The starting design is a nanobody against bacterial Cas2, a CRISPR-associated endoribonuclease. Every structure here is computed, and each change in binding is a prediction rather than a measurement.

Target: MRVLLFFDLPMETPKERYFYNRFRRSLLKEGFIMQQKSVYTKLALNSSSVNLIKSRIKKDLPPNGLVQVLVVTERQFSSVDTFIGEVHYSNLDSTDRLIIL

Starting nanobody: QVQLQESGGGLVQAGGSLRLSCAASGSISGLSRLGWYRQAPGKLRELVAAIYQNGNIYYADSVKGRFTISRDNAKNTVYLQMNSLKAEDTAVYYCNARRLSLAGISEYWGQGTQVTVSS

Predicted structure:
């Protein structure tokens, strides 16, 4: 399973930028990989891991904005079409069950 | 891909009210954020108010208690009710929309509407 997290957070004031950067750093500490600005992914072994990941995200939510989580299968994630842009290959990508865009 | 058109700007005396409208060319229910920016001459563009898809609302400190953002998804329209207007509220007001997707944030802008507050 792959956990997709994407967000639209306010960044207009120094306080908003502080919370924006704090949330981003917490995602990286939790093992999320930045696919692109405001789009983060993490590999999850099973539904219990997904629930734990969601619980940890809720603990560090910024005070304002939108944070969305979508869980997909690895097959669904590997089938993403890219019409514009570049596909980046992560070094965290293992040879077993992990394919990153 | 979303076109935005503002209306309702004009000249008003200090202490007065205006209601800005922003009509979208398509559905607004799927947009992550709808907002109003303003830019006075020689100033940076600033976010005035925003409403997120989940209902969270942001107001700049300078407008809290005086301005109200709202939306009507059936009419694909976002509103800014501006009460107790001050000379410092004089600016071009811009409607802004954001779409959040796996491609990140896409932004759409209106052409702007002038609000002038006479003292």
């Amino acid at each position: 399973m792959r956990v997709l997290l994407f967000f639209d957070l306010p960044m207009e004031t120094p306080k908003e930028r502080y919370f924006y950067n704090r949330f981003r750093r917490s995602l990286l500490k939790e093992g999320f990989i930045m696919q692109q600005k405001s789009v983060y992914t993490k590999l999850a072994l099973n539904s219990s891991s997904v629930n734990l990941i969601k619980s940890r995200i809720k603990k560090d939510l910024p005070p304002n904005g939108l944070v969305q989580v979508l869980v997909v299968t690895e097959r669904q994630f590997s089938s993403v079409d890219t019409f514009i842009g570049e596909v980046h290959y992560s070094n965290l990508d293992s040879t077993d069950r992990l394919i990153i865009l | 891909q979303v076109q935005l058109q503002e209306s309702g700007g004009g000249l008003v005396q200090a202490g007065g009210s205006l209601r800005l409208s922003c009509a979208a060319s398509g559905s607004i229910s799927g947009l992550s954020r709808l907002g109003w920016y303003r830019q006075a001459p020689g100033k940076l563009r600033e976010l005035v108010a925003a409403i997120y898809q989940n209902g969270n609302i942001y107001y700049a400190d300078s407008v809290k208690g005086r301005f109200t953002i709202s939306r009507d998804n059936a009419k694909n329209t976002v509103y800014l009710q501006m009460n107790s207007l001050k000379a410092e509220d004089t600016a071009v007001y811009y409607c802004n929309a954001r779409r959040l997707s796996l491609a990140g944030i896409s932004e759409y802008w209106g052409q702007g509407t002038q609000v002038t507050v006479s003292s």

Numbering runs sequentially along each chain, without an antibody scheme. The nanobody's CDR3 lies against the target's strands: L100 rests on target F6 and F7, L102 on L4 and F6, and I105 on D8 and S38. Target D8 also forms a salt bridge with R98 and a hydrogen bond with S32 of CDR1. In CDR2, Y52 meets target D8 and G65, N54 meets L66, and Y58 meets E16, while framework residues Y37 and L47 touch target E12. This design is the first baseline, the best so far, on which each mutant is built and against which it is judged.

Y52N, in CDR2, is predicted to be deleterious. The tyrosine lies against target D8 and G65, and with asparagine the nanobody cannot be placed reliably. A small amide probably cannot cover the surface that the ring does.

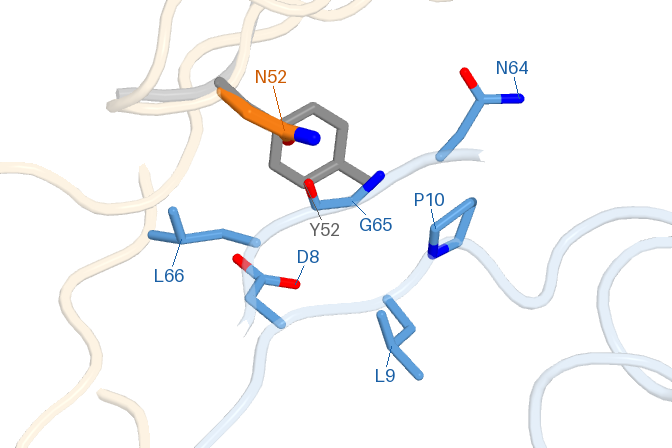
Y52N on the baseline pose near target D8, G65 and L66, with the old side chain gray, the new one orange and target residues blue. Here and below, any dashes link polar atoms that lie close in one sampled model; some don't hold up in repeat predictions, and the text doesn't count them.

Together, Y58W in CDR2 and R98T in CDR3 are predicted to be beneficial. The nanobody shifts, and W58 lies against target N64, where the tyrosine met E16. T98 hydrogen-bonds to target D8, and the salt bridge passes to R33 of CDR1, which may make up for the missing arginine. Neither replacement can be credited alone, and both enter the baseline.

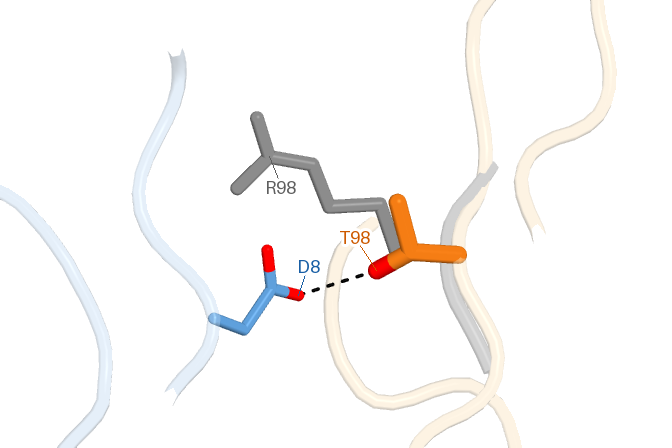
R98T beside target D8, with the old binder laid onto the new pose.

For L102W, in CDR3, the predicted effect is strongly deleterious. The leucine sits against target F6 and V80, while the mutant has no dependable pose. Tryptophan suits greasy surfaces but may lack room as this baseline sits.

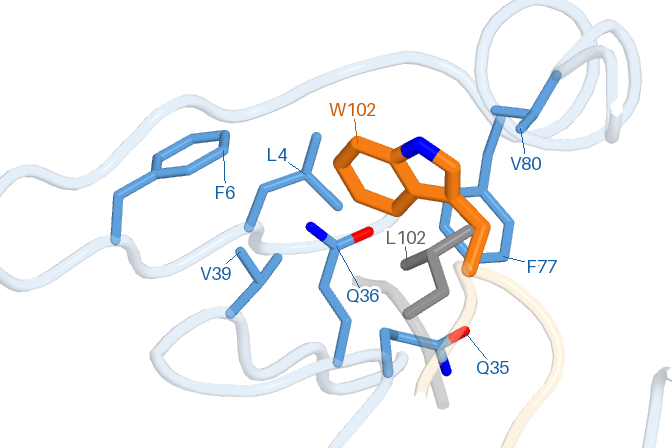
L102W among target L4, F6, V39 and V80.

L100F is also predicted to be strongly deleterious. This CDR3 leucine nestles against target F6 and F7, and no clear binding mode emerges with phenylalanine. Both are hydrophobic, so shape is the likelier problem.

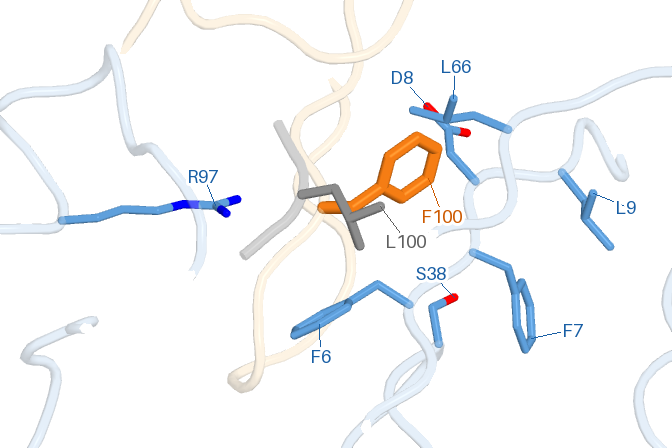
L100F on the baseline pose, near target F6 and F7.

With G104N, predicted binding suffers greatly. The CDR3 glycine only grazes target Q36, K37 and V39, yet the mutant's placement is uncertain. Glycine may allow a close approach or a backbone bend that a side chain hinders.

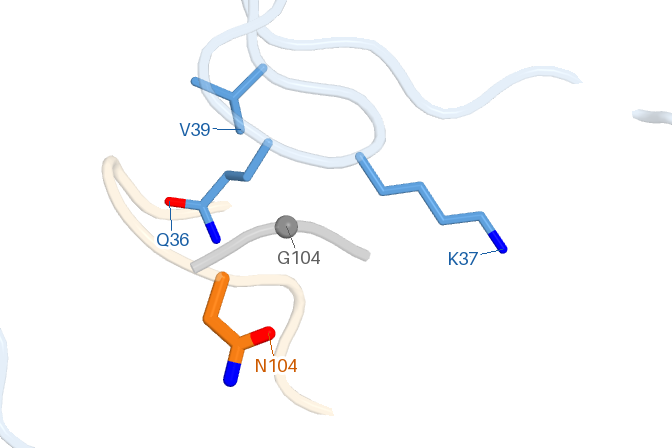
G104N next to target Q36, K37 and V39.

The pair Y52I and A103V is predicted to be highly deleterious. Y52 now hydrogen-bonds to target N64 and lies on G65 and L66, whereas A103 in CDR3 just brushes Q36. No reliable complex results. Losing the tyrosine again is a plausible cause, though the valine may contribute.

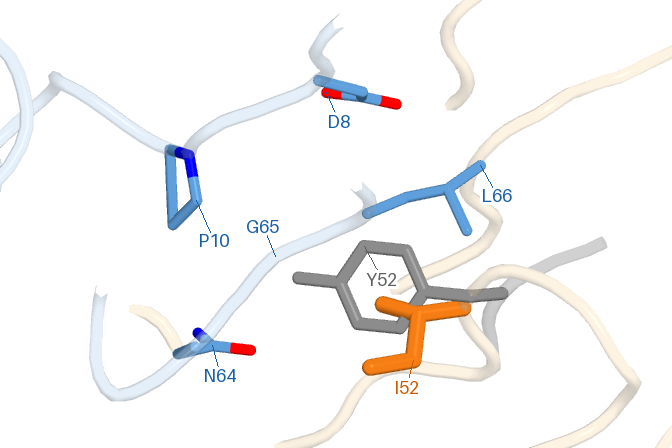
Y52I on the baseline pose, near target N64, G65 and L66.

R33Y carries a large predicted penalty. The arginine leans on target D8 and P10 and supplies the salt bridge to D8. Uncharged tyrosine cannot form that bridge, which may be why the mutant finds no settled position.

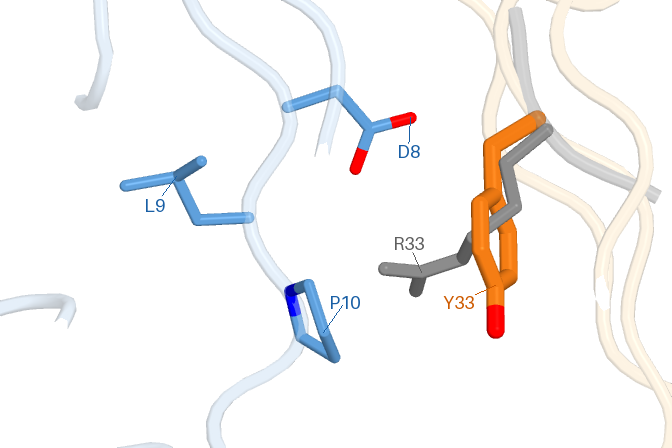
R33Y on the baseline pose, near target D8, L9 and P10.

S101D, in CDR3, is predicted to be beneficial. Serine and aspartate alike only skim target F6 and V39, so their own contacts do not explain the gain. Elsewhere, S32 settles against target D8 and I105 gains a backbone hydrogen bond with target K37, perhaps reflecting a better-seated loop. D101 joins the baseline.

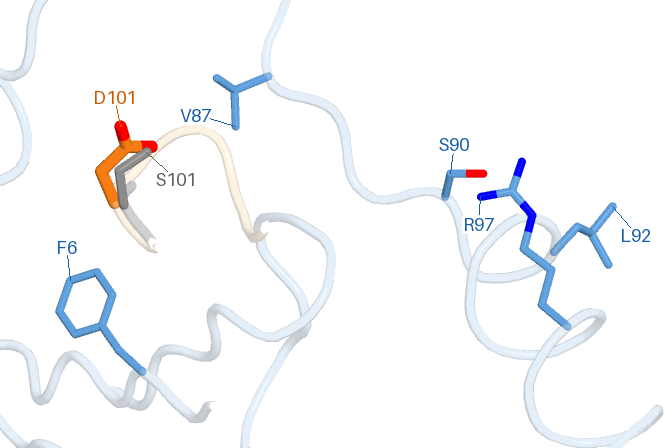
S101D with target F6, S90, L92 and R97.

Combining I57T with L102W is predicted to be strongly deleterious. I57 in CDR2 has no consistent contact with the target, L102 rests on target F6, and the mutant cannot be positioned with confidence. The tryptophan's earlier result makes it the likelier cause.

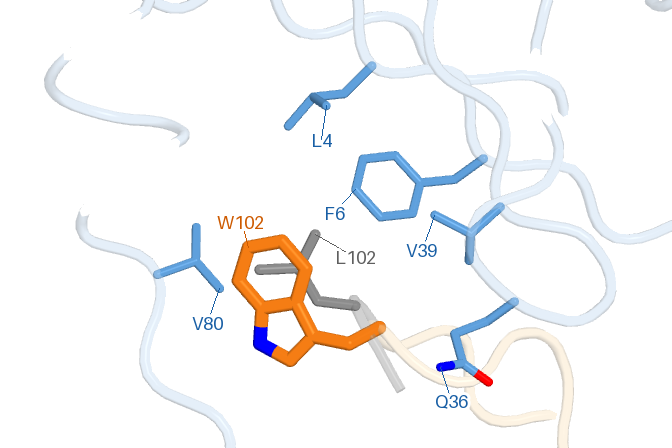
L102W on the baseline pose, near target L4, F6 and V80.

Y52D with I105E comes out as severely deleterious in the prediction, with no trustworthy pose. Y52 covers target G65 and L66, and I105 lies along D8, K37 and S38. Both replacements exchange packing surface for negative charge near target D8, so repulsion may add to the loss.

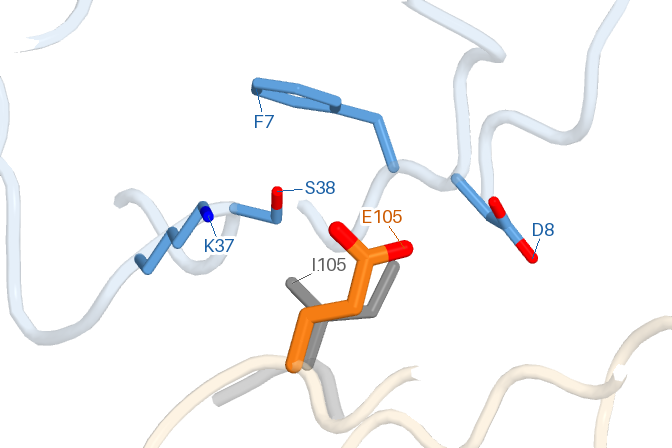
I105E on the baseline pose, near target D8, K37 and S38.

G104N, now alongside D101, is again predicted to be strongly deleterious. The glycine still passes lightly over target Q36, K37 and V39, and the aspartate does not rescue the mutant's uncertain placement.

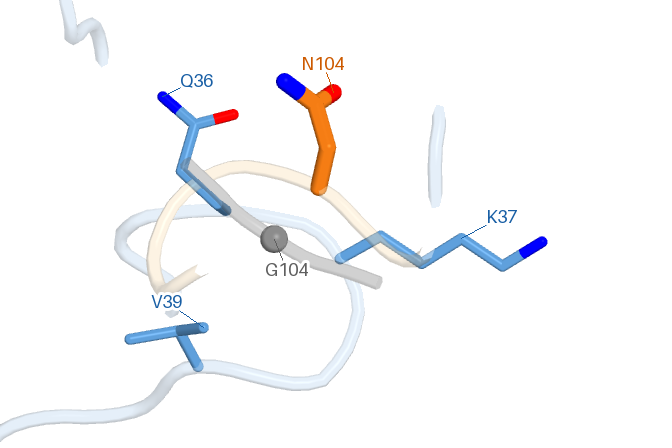
G104N on the baseline pose, near target Q36, K37 and V39.

When G104L accompanies I105V, the predicted effect is very deleterious and the binding mode is unresolved. Leucine adds bulk beside target Q36 and K37, while valine shortens the side chain lying on D8 and S38. This fits a need for glycine at 104, although either could be responsible.

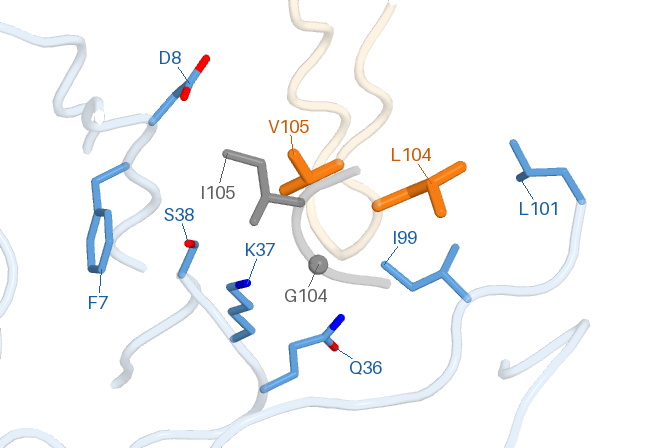
G104L and I105V beside target D8, Q36, K37 and S38.

N54R and I105L together are predicted to be strongly deleterious. N54 touches target L66, and I105 both packs along the target and bonds to its K37 backbone. With no dependable model of the mutant, the long, charged arginine and the differently branched leucine both remain suspects.

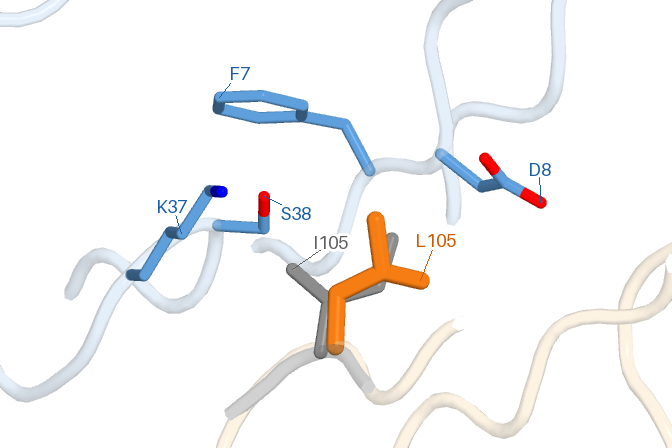
I105L near target F7, D8, K37 and S38.

For L102F with E107R, both in CDR3, the prediction is a steep loss. F102 keeps the leucine's contact with target F6. R107 removes a like-charge pairing with target E12 but merely brushes L9 and M11. Meanwhile I105 loses its packing and backbone bond with target K37, suggesting that one or both replacements disturb the loop.

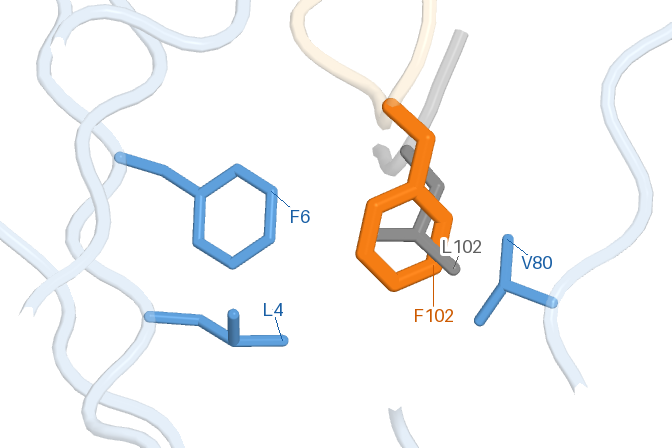
L102F among target L4, F6 and V80.

The CDR2 pair Q53L and W58R is predicted to be deleterious. L53 packs against target L66, which glutamine only grazed. R58 gives up the tryptophan's contact with target N64 to lie on P10 and E12 and form a salt bridge with E16. However, the nanobody shifts, and its R33, L44 and L47 lose packing on target D8, P14 and P10, respectively. Attractive new contacts apparently need not repay what a shift costs.

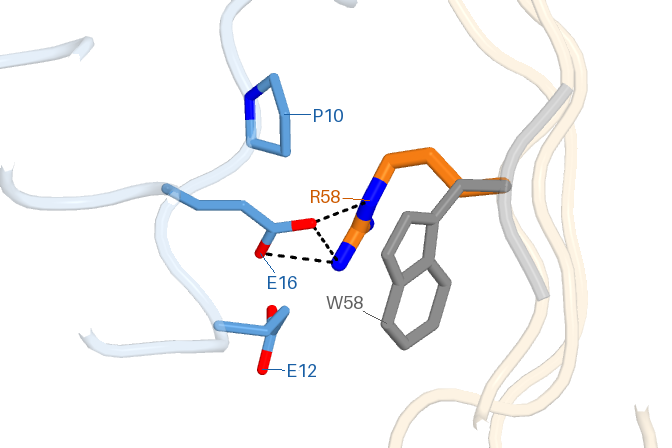
W58R near target P10, E12 and E16, with the old binder laid onto the new pose.

S32G plus D101Y is predicted to be strongly deleterious, leaving no credible pose. Glycine removes the hydroxyl that can bond to target D8, and tyrosine puts a large ring where aspartate skimmed target F6 and V39. Their effects cannot be separated.

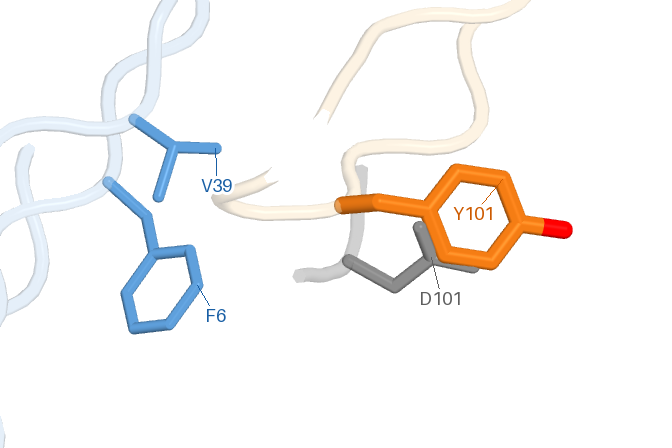
D101Y on the baseline pose, near target F6 and V39.

L102W alone, on the baseline carrying D101, is predicted to be highly deleterious. The leucine's contact with target F6 again gives way to an uncertain complex, so I57T is not needed for that result.

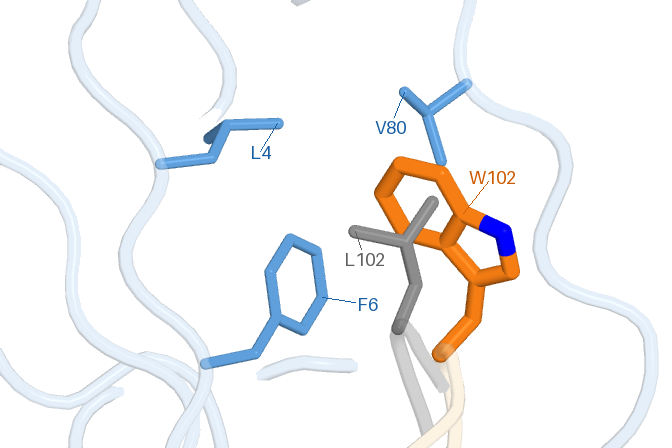
L102W on the baseline pose, near target L4, F6 and V80.

T98R together with L102W is predicted to be strongly beneficial. R98 turns the threonine's hydrogen bond into a salt bridge with target D8, displacing R33 from that role, and the nanobody shifts. Where leucine met target F6, W102 now reaches F6, Q35, V39, T41, F77 and I84. Q53 also gains a hydrogen bond to target Q68. Since the same tryptophan fares badly beside T98, the arginine probably supports a pose that gives the ring room. T98R is not tested alone, and both replacements are kept.

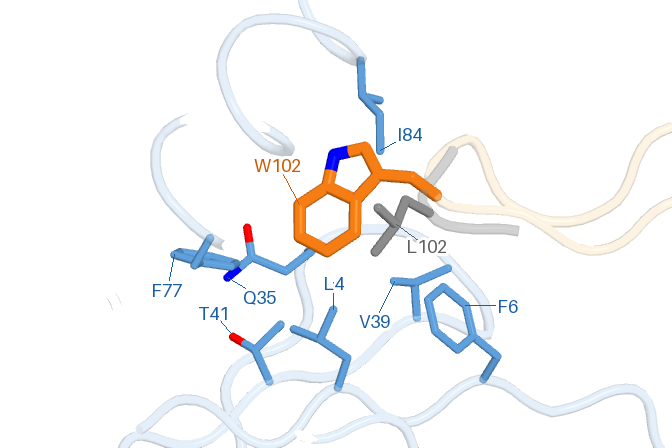
L102W among target F6, Q35, V39, T41, F77 and I84.

This mutant is the best design overall, with a confidently modelled interface and much better predicted binding than the start. With R98 restored, its net replacements are Y58W, S101D and L102W.

Final nanobody: QVQLQESGGGLVQAGGSLRLSCAASGSISGLSRLGWYRQAPGKLRELVAAIYQNGNIWYADSVKGRFTISRDNAKNTVYLQMNSLKAEDTAVYYCNARRLDWAGISEYWGQGTQVTVSS

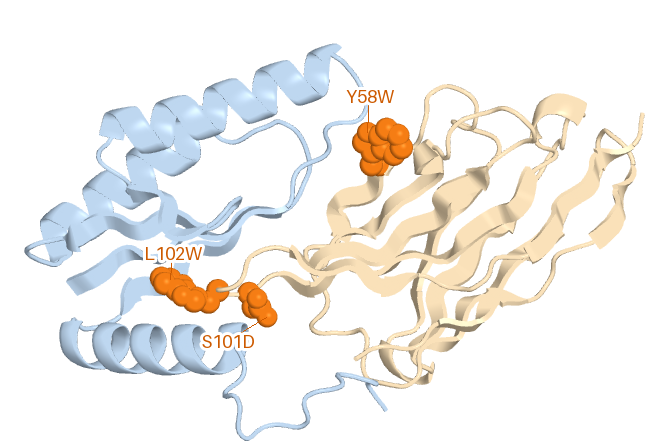
The final complex, with the target pale blue, the binder pale orange and side chains that differ from the start as orange spheres.

Against this target, the predictions favor a positive charge paired with target D8, supplied by R98 in the best design and supported by a hydrogen bond from S32. They favor hydrophobic CDR3 side chains around target F6: leucine at 100, and tryptophan at 102 reaching toward target F77 and I84, provided R98 accompanies it. Aspartate is preferred to serine at 101, and glycine to asparagine at 104. Isoleucine at 105 is worth keeping, though its alternatives appear only in pairs. In CDR2, the favored arrangement has tyrosine at 52 over target D8, G65 and L66, polar neighbors bonding to target G65 and Q68, and tryptophan at 58 against target P10, E12 and E16. The predictions argue against losing the ring at 52, placing phenylalanine at 100, adding a side chain at 104, or leaving target D8 without a charged partner.